Researcher: The target is the Immunity MXAN-0049 protein domain-containing protein from Cystobacterineae.

Target sequence: MNYHPWTHDDDEAFVQIDETPPEIEDKDFLLDEGRPASSWFPAEVVFDFSPVGGLKPVDSVPNTLGLYIVSEKLRSILESASGARFEFLPVKLRNHKRKLLSEPYFVANLLDVVACVDREHSEFRMNQLITHEIRRFKRLVLDTSKLGPDTKVFRLEERPDMFIIREDLAHTIIEAGCTGMVFMPMEDFGAEFRPKDNYDL

Starting minibinder: MTYVDEMADRIIAQLEADDDPDAAADNAGMIAVVRRLRDNGPRIPLSKYREPQSTFTPEGVVELRRYQKLLKQAEREEEERRRR

Modelled complex:
């Protein structure tokens, strides 16, 4: 069964987020490594839509913050179908007119972390500043012998900012009509040719 | 020299040592942004650098964010050191 990097959809119509809310500015670097955050995450966190993004809200909100910001619809699917350990941290989104969206959104903090990079068949650069972290992939191959039969979504230990999702859970999300994410074929991840004009910082 | 300066120098050294031609444009852009974060503060939103960002690959964006996190960590550690 195939596994996919969970990436952001670069459709220009979609909203995006590119600034860390001030309420979490001093701790935002704790949110993308599979560490529990519910004890410190504030009750009121508001993300602003980027002025350079599109206008269409989505179920997985594209962002440069290393976060998975999900709608109630997508939260519910992950809770019922993933079998994975999540903290769903409530947040608010504020649109281009400075109005809060009424629909609930959440930071999906995945707590499951798996060391499953096939180092023999993958091609990558190690990070010299962060021990055991991979800086960049040219090619990602997983050692699926490290993955249990019920493992459907997890953070990659060597790059814990990214979710890896199994194709059956990915299909469930797509069939539900969720938008904002691309479950990228593994062979396309780390490819040399990428659309640069579709991703804003 | 502050902890932020030391971390920025280490990040720049790593990027300058990388001879991968596929990363060269990303690396040059990241060096420029890291210097600005060092000089102006590590908490400046990366969105301020949108014009150079049009040349970043998706992996370059992720990597630049990791470096900003290291600089923020260094700033926090410097503040804790000064309180002792």
């Amino acid at each position: 069964m195939n596994y996919h990097p969970w990436t952001h959809d670069d459709d220009e119509a979609f909203v995006q987020i590119d600034e860390t809310p001030p309420e979490i500015e001093d701790k935002d670097f704790l949110l993308d490594e599979g560490r529990p955050a519910s004890s410190w995450f504030p009750a009121e966190v508001v993300f602003d839509f980027s002025p350079v993004g599109g206008l269409k809200p989505v179920d997985s909100v594209p962002n440069t913050l290393g976060l998975y910001i999900v709608s109630e619809k997508l939260r519910s699917i992950l809770e019922s179908a993933s079998g994975a350990r999540f903290e769903f941290l409530p947040v608010k989104l504020r649109n281009h007119k400075r109005k809060l969206l009424s629909e609930p959104y959440f930071v999906a903090n995945l707590l499951d972390v798996v060391a499953c990079v096939d180092r023999e068949h993958s091609e990558f650069r190690m990070n010299q500043l962060i021990t055991h972290e991979i800086r960049r992939f040219k090619r990602l191959v997983l050692d699926t012998s490290k993955l249990g039969p019920d493992t459907k979504v997890f953070r990659l230990e060597e790059r814990p900012d990214m979710f890896i999702i199994r194709e059956d859970l990915a299909h469930t999300i797509i069939e539900a009509g969720c938008t904002g994410m691309v479950f990228m074929p593994m062979e396309d991840f780390g490819a040399e040719f990428r659309p640069k004009d579709n991703y804003d910082l | 020299m502050t902890y932020v300066d030391e971390m920025a120098d280490r990040i720049i050294a790593q990027l300058e040592a990388d001879d991968d031609p596929d990363a060269a444009a990303d690396n040059a852009g990241m060096i420029a942004v890291v210097r600005r974060l060092r000089d102006n503060g590590p908490r400046i939103p990366l969105s301020k650098y949108r014009e150079p960002q049009s040349t970043f690959t998706p992996e370059g964006v992720v990597e630049l964010r990791r470096y900003q996190k290291l600089l923020k960590q260094a700033e926090r550690e410097e503040e804790e050191r000064r309180r002792r």

Modeller: All structures and outcomes here come from computed predictions and their interface scores, without experimental confirmation.

Researcher: Take Leu15Arg with Lys69Ala in the binder. Leu15, in helix 1, grazes target Arg135, while Lys69, in helix 4, rests against target Phe29 and forms a salt bridge with Asp32. What happens?

Modeller: The mutant ranks far worse than the start, which remains the incumbent. No reliable binding arrangement emerges. Alanine may be too short to cover target Phe29, or the new arginine may disturb the binder's fold.

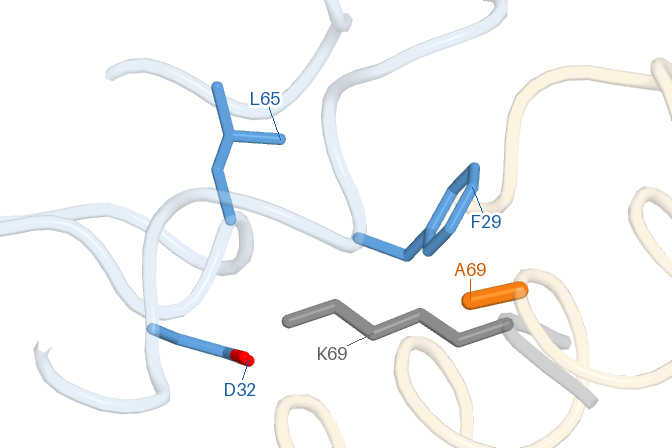
Lys69Ala near target Phe29, Asp32 and Leu65, with the old side chain gray, the new one orange and target residues blue. These views use one predicted model apiece and draw its polar contacts as dashes; only those that persist from model to model count as bonds in the text.

Researcher: What about Arg10Lys and Leu46Tyr? Arg10, in helix 1, lies against target Leu129, and loop residue Leu46 has no consistent partner.

Modeller: The ranking hardly moves, so neither is kept. Lysine preserves the Leu129 contact. Tyrosine reaches target Asp18 as binder Ser47 lets go of it, possibly an even trade.

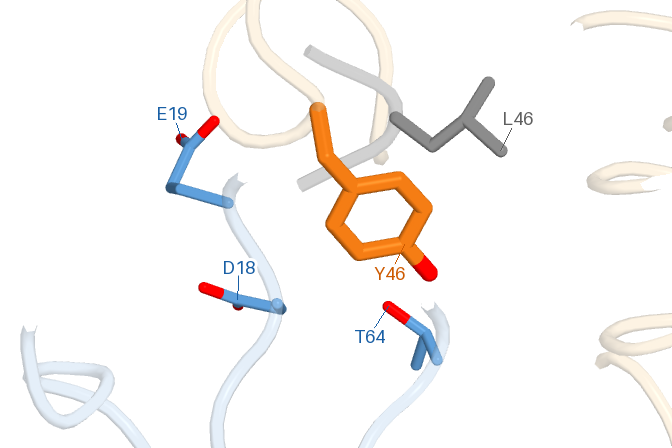
Leu46Tyr with target Asp18, Glu19 and Thr64.

Researcher: Suppose Arg10Thr, beside target Leu129, accompanies Lys72Ile in helix 4, where the lysine pairs with target Glu25 and Asp28.

Modeller: That scores below the incumbent. Threonine still meets Leu129, and isoleucine settles against target Phe29, which binder Gln73 leaves. The hydrophobic contact probably fails to repay the lost salt bridges, though neither mutation is isolated.

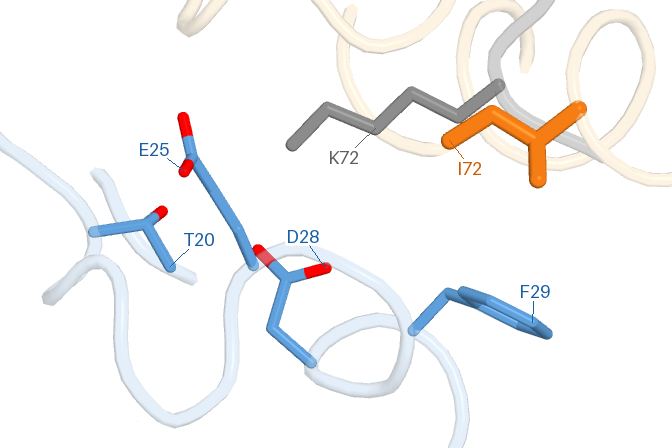
Lys72Ile with target Glu25, Asp28 and Phe29.

Researcher: How do Pro58Arg, Arg66Lys and Lys69Arg fare, all in helix 4? Pro58 skims target Arg194, Arg66 pairs with target Asp32 and Glu133, and Lys69 meets target Phe29 and Asp32.

Modeller: They are predicted to strengthen binding, and this mutant becomes the incumbent. The binder shifts. Its Arg58 lies against target His8 and Thr64, pairs with Asp10 and hydrogen-bonds to Gln16. Lys66 contacts target Ile130 and bridges Glu133 and Asp161, despite the positive Arg159 nearby, while Arg69 keeps its predecessor's partners. Broader contact and rearranged charge pairs may explain the gain, but no mutation can be credited alone.

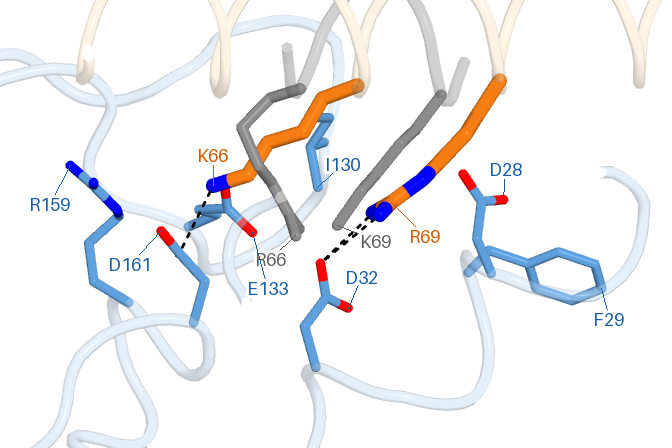
Arg66Lys and Lys69Arg with target Phe29, Asp32, Ile130, Glu133 and Asp161.

Researcher: And Ser54Arg in helix 3, with Phe56Met in the following loop? Both old residues only brush target Leu201.

Modeller: This mutant is superior by the score and takes over as incumbent. Neither new side chain holds onto the target, so direct contacts don't explain it. The effect may be indirect: binder Arg50 gains contact with target Val52, and binder Tyr67 with target Leu129.

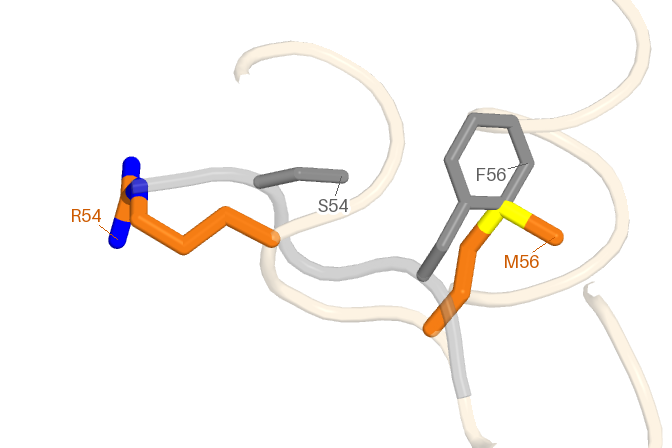
Ser54Arg and Phe56Met, with no target residue near enough to draw.

Researcher: Consider Arg50Trp, Arg58Pro and Glu63Asp. Arg50, in helix 3, pairs with target Asp18 and touches Pro51 and Val52. In helix 4, Arg58 engages the target's Asp10 and Thr64 patch, and Glu63 pairs with target Arg135.

Modeller: The combination scores far below the incumbent and yields no trustworthy complex. Removing both arginines and shortening the acid plausibly undermines several charge pairs at once.

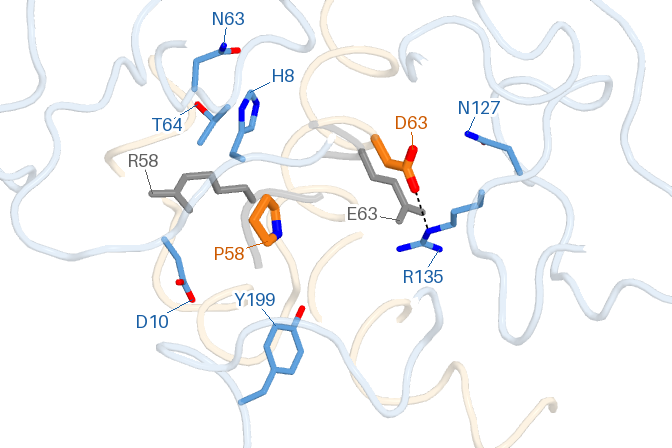
Arg58Pro and Glu63Asp with target His8, Asp10, Thr64 and Arg135.

Researcher: What of Thr57Gly with Lys66Tyr? Loop residue Thr57 has no lasting contact, whereas Lys66 meets target Ile130, Glu133 and Asp161.

Modeller: They are computed to be unfavorable and are dropped. Tyrosine keeps Ile130 and hydrogen-bonds to target Asp32, but the lysine's salt bridges vanish, as does binder Arg69's bridge to Asp32. This acidic patch seems to prefer a positive charge, though glycine could also loosen the loop.

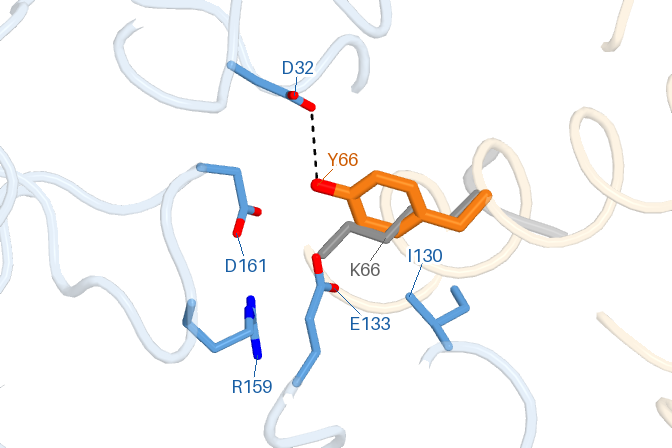
Lys66Tyr with target Asp32, Ile130, Glu133 and Asp161.

Researcher: Arg50Leu and Lys66Ile put hydrophobic side chains where the binder pairs with target Asp18, Glu133 and Asp161. How does that compare?

Modeller: It ranks worse than the incumbent. Leucine finds no stable partner, and isoleucine only grazes target Ile130. Both probably lack the reach and charge that those acids call for.

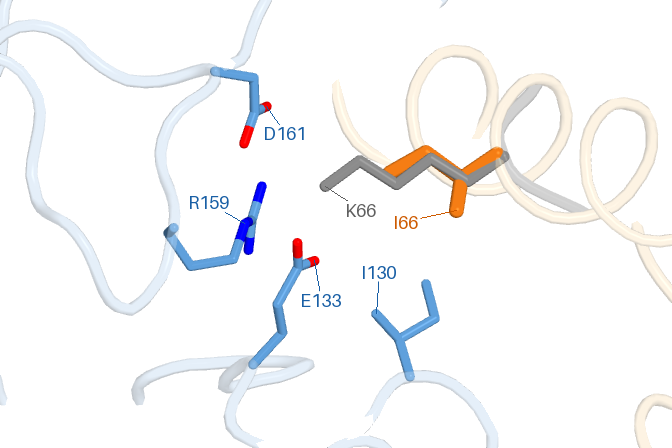
Lys66Ile with target Ile130, Glu133, Arg159 and Asp161.

Researcher: Now Arg65Asp with Lys66Asn. Arg65, in helix 4, hydrogen-bonds to the target backbone at Asp18 and Thr64 and leans on Leu65. Lys66 bridges target Glu133 and Asp161.

Modeller: By the score, this is far inferior to the incumbent. Both shorter side chains make only glancing contact. Aspartate cannot donate hydrogen bonds to backbone carbonyls as arginine does, which likely compounds the loss of the lysine's charge.

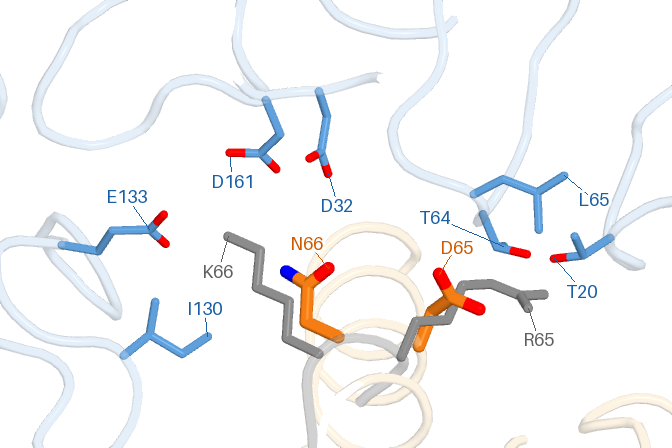
Arg65Asp and Lys66Asn with target Thr64, Leu65, Ile130, Glu133 and Asp161.

Researcher: What follows from Gln14Arg, Glu63Asp and Lys66Glu? Gln14, in helix 1, hydrogen-bonds to the backbone of target Gln128. Glu63 pairs with target Arg135, and Lys66 with the same acids as before.

Modeller: They are predicted to weaken binding greatly, so the incumbent stays. The binder cannot be placed with confidence. Repulsion between its Glu66 and target Glu133 and Asp161 is a reasonable suspect, although the other mutations may contribute.

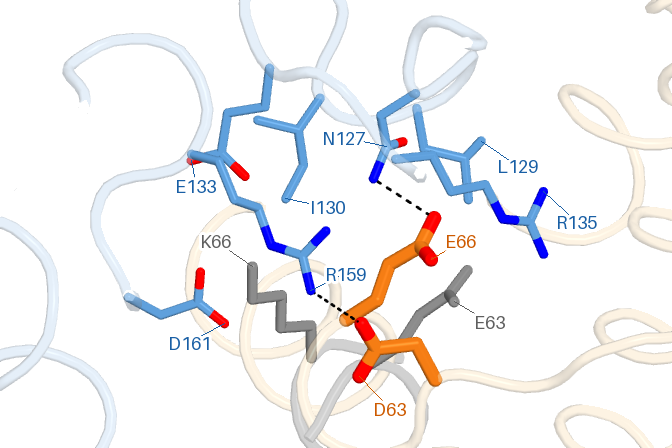
Lys66Glu and Glu63Asp with target Glu133, Arg135, Arg159 and Asp161.

Researcher: How about Asp18Tyr and Arg58Val? The binder's own Asp18, in a loop, pairs with target Arg125 and Arg135. Arg58 touches target His8, Asp10, Gln16 and Thr64.

Modeller: The mutant roughly ties with the incumbent and is not adopted. Tyrosine lies against target Arg125 and Arg136, and valine retains only Thr64. Either the lost salt bridges are dispensable or the aromatic packing compensates.

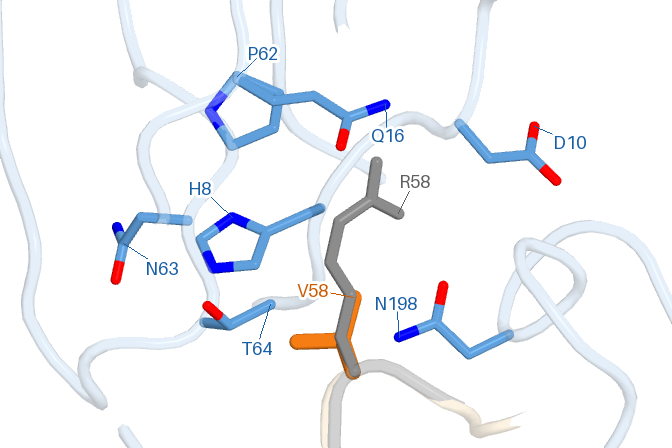
Arg58Val with target His8, Asp10, Gln16 and Thr64.

Researcher: And Ala23Pro with Thr57Ser? Ala23, in helix 2, sits against target Arg136, while Thr57 has no regular partner.

Modeller: They score about level, leaving the incumbent in place. Proline only brushes Arg136, and serine stays unengaged. Proline may be tolerated because it falls near the beginning of its helix.

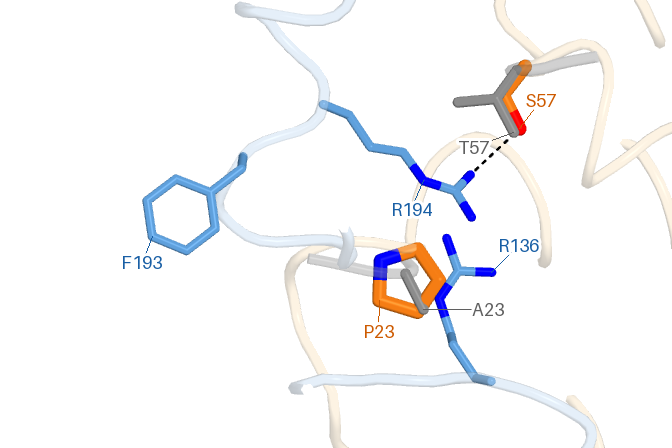
Ala23Pro and Thr57Ser with target Arg136, Phe193 and Arg194.

Researcher: In helix 1, what do Ile11Leu, Gln14Phe and Leu15Ile do? The originals respectively touch target Leu129, hydrogen-bond to Gln128 and skim Arg135.

Modeller: The computed effect is about neutral, and none is carried forward. Leucine and isoleucine preserve the old contacts. Phenylalanine spreads across target Asn127, Gln128, Leu129 and Arg135, perhaps offsetting the missing hydrogen bond.

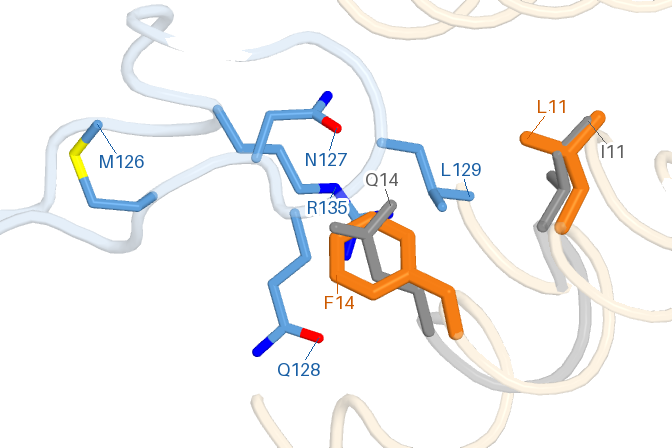
Gln14Phe and Ile11Leu with target Asn127, Gln128, Leu129 and Arg135.

Researcher: Take Arg43Trp and Arg69Val. Loop residue Arg43 lightly touches target Glu25 and Asp26, and Arg69 covers target Phe29 while pairing with Asp32.

Modeller: There is no appreciable change in rank, so the incumbent holds. Tryptophan makes no persistent contact. Valine gives up the salt bridge but keeps Phe29, suggesting that packing matters more than charge at binder position 69.

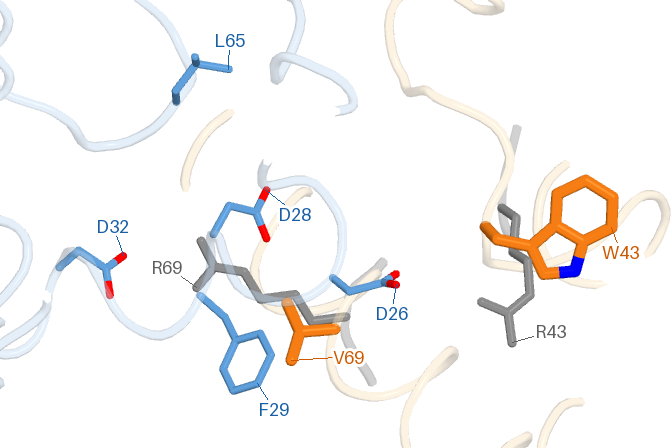
Arg69Val and Arg43Trp with target Asp26, Phe29 and Asp32.

Researcher: What about Ala17Asp, Gly29Ala and Gly60Ala, in helices 1, 2 and 4? None of the originals consistently touches the target.

Modeller: That mutant ranks far worse and is set aside. The new residues also stay out of contact, but the binder shifts, and its Gln14 and Asp18 lose their links to target Gln128 and Arg135. Added methyl groups might alter how the helices fit together, though the contacts leave the cause open.

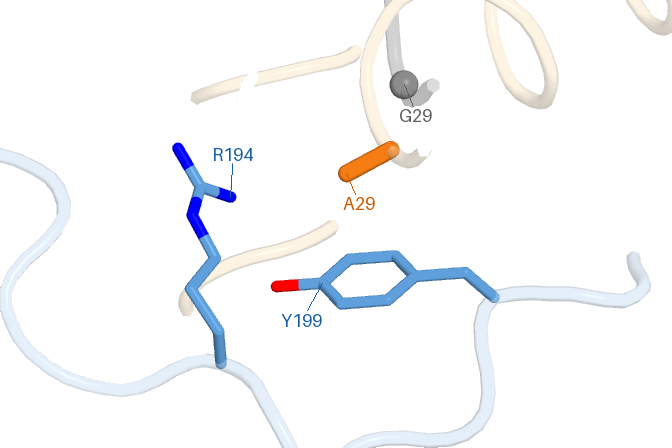
Gly29Ala, with the old binder overlaid on the new pose, near target Arg194 and Tyr199.

Researcher: Which design is best overall?

Modeller: The incumbent carrying Ser54Arg, Phe56Met, Pro58Arg, Arg66Lys and Lys69Arg. It ranks far better than the start, and its interface is confidently predicted.

Its sequence: MTYVDEMADRIIAQLEADDDPDAAADNAGMIAVVRRLRDNGPRIPLSKYREPQRTMTREGVVELRKYQRLLKQAEREEEERRRR

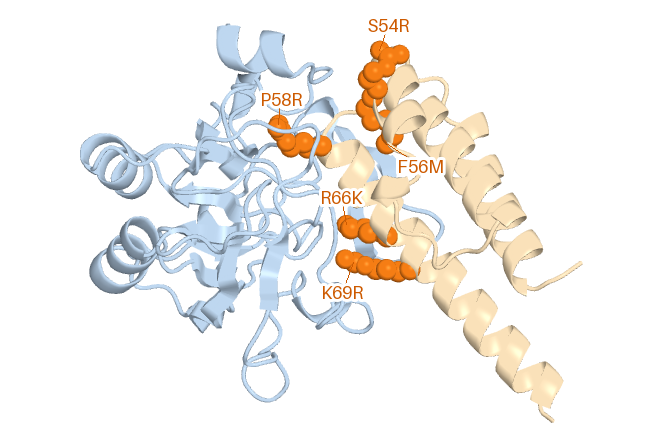
The final complex, with the target pale blue, the binder pale orange and side chains differing from the start as orange spheres.

Researcher: So what does this target want from a binder?

Modeller: The predictions favor long, positive side chains on helix 4: Arg65 for the target backbone around Thr64, Lys66 for target Glu133 and Asp161, and Lys72 for target Glu25. They also favor keeping binder Arg50 opposite target Asp18, Glu63 opposite target Arg135, and the Arg54 and Met56 pair, which seems to act indirectly.

Binder positions 58 and 69 appear more permissive, provided they still reach target Thr64 and Phe29. Helix 1 tolerates conservative swaps around target Leu129, and binder positions 14 and 18 can accept aromatic rings.

The predictions argue against neutral or acidic residues at binder positions 65 and 66, hydrophobic ones at 50 and 72, a shorter acid at 63, and combining Leu15Arg with Lys69Ala. Binder Ala17, Gly29 and Gly60 are best left alone despite their lack of contact. Because the mutations came in groups, each single-position preference remains an inference.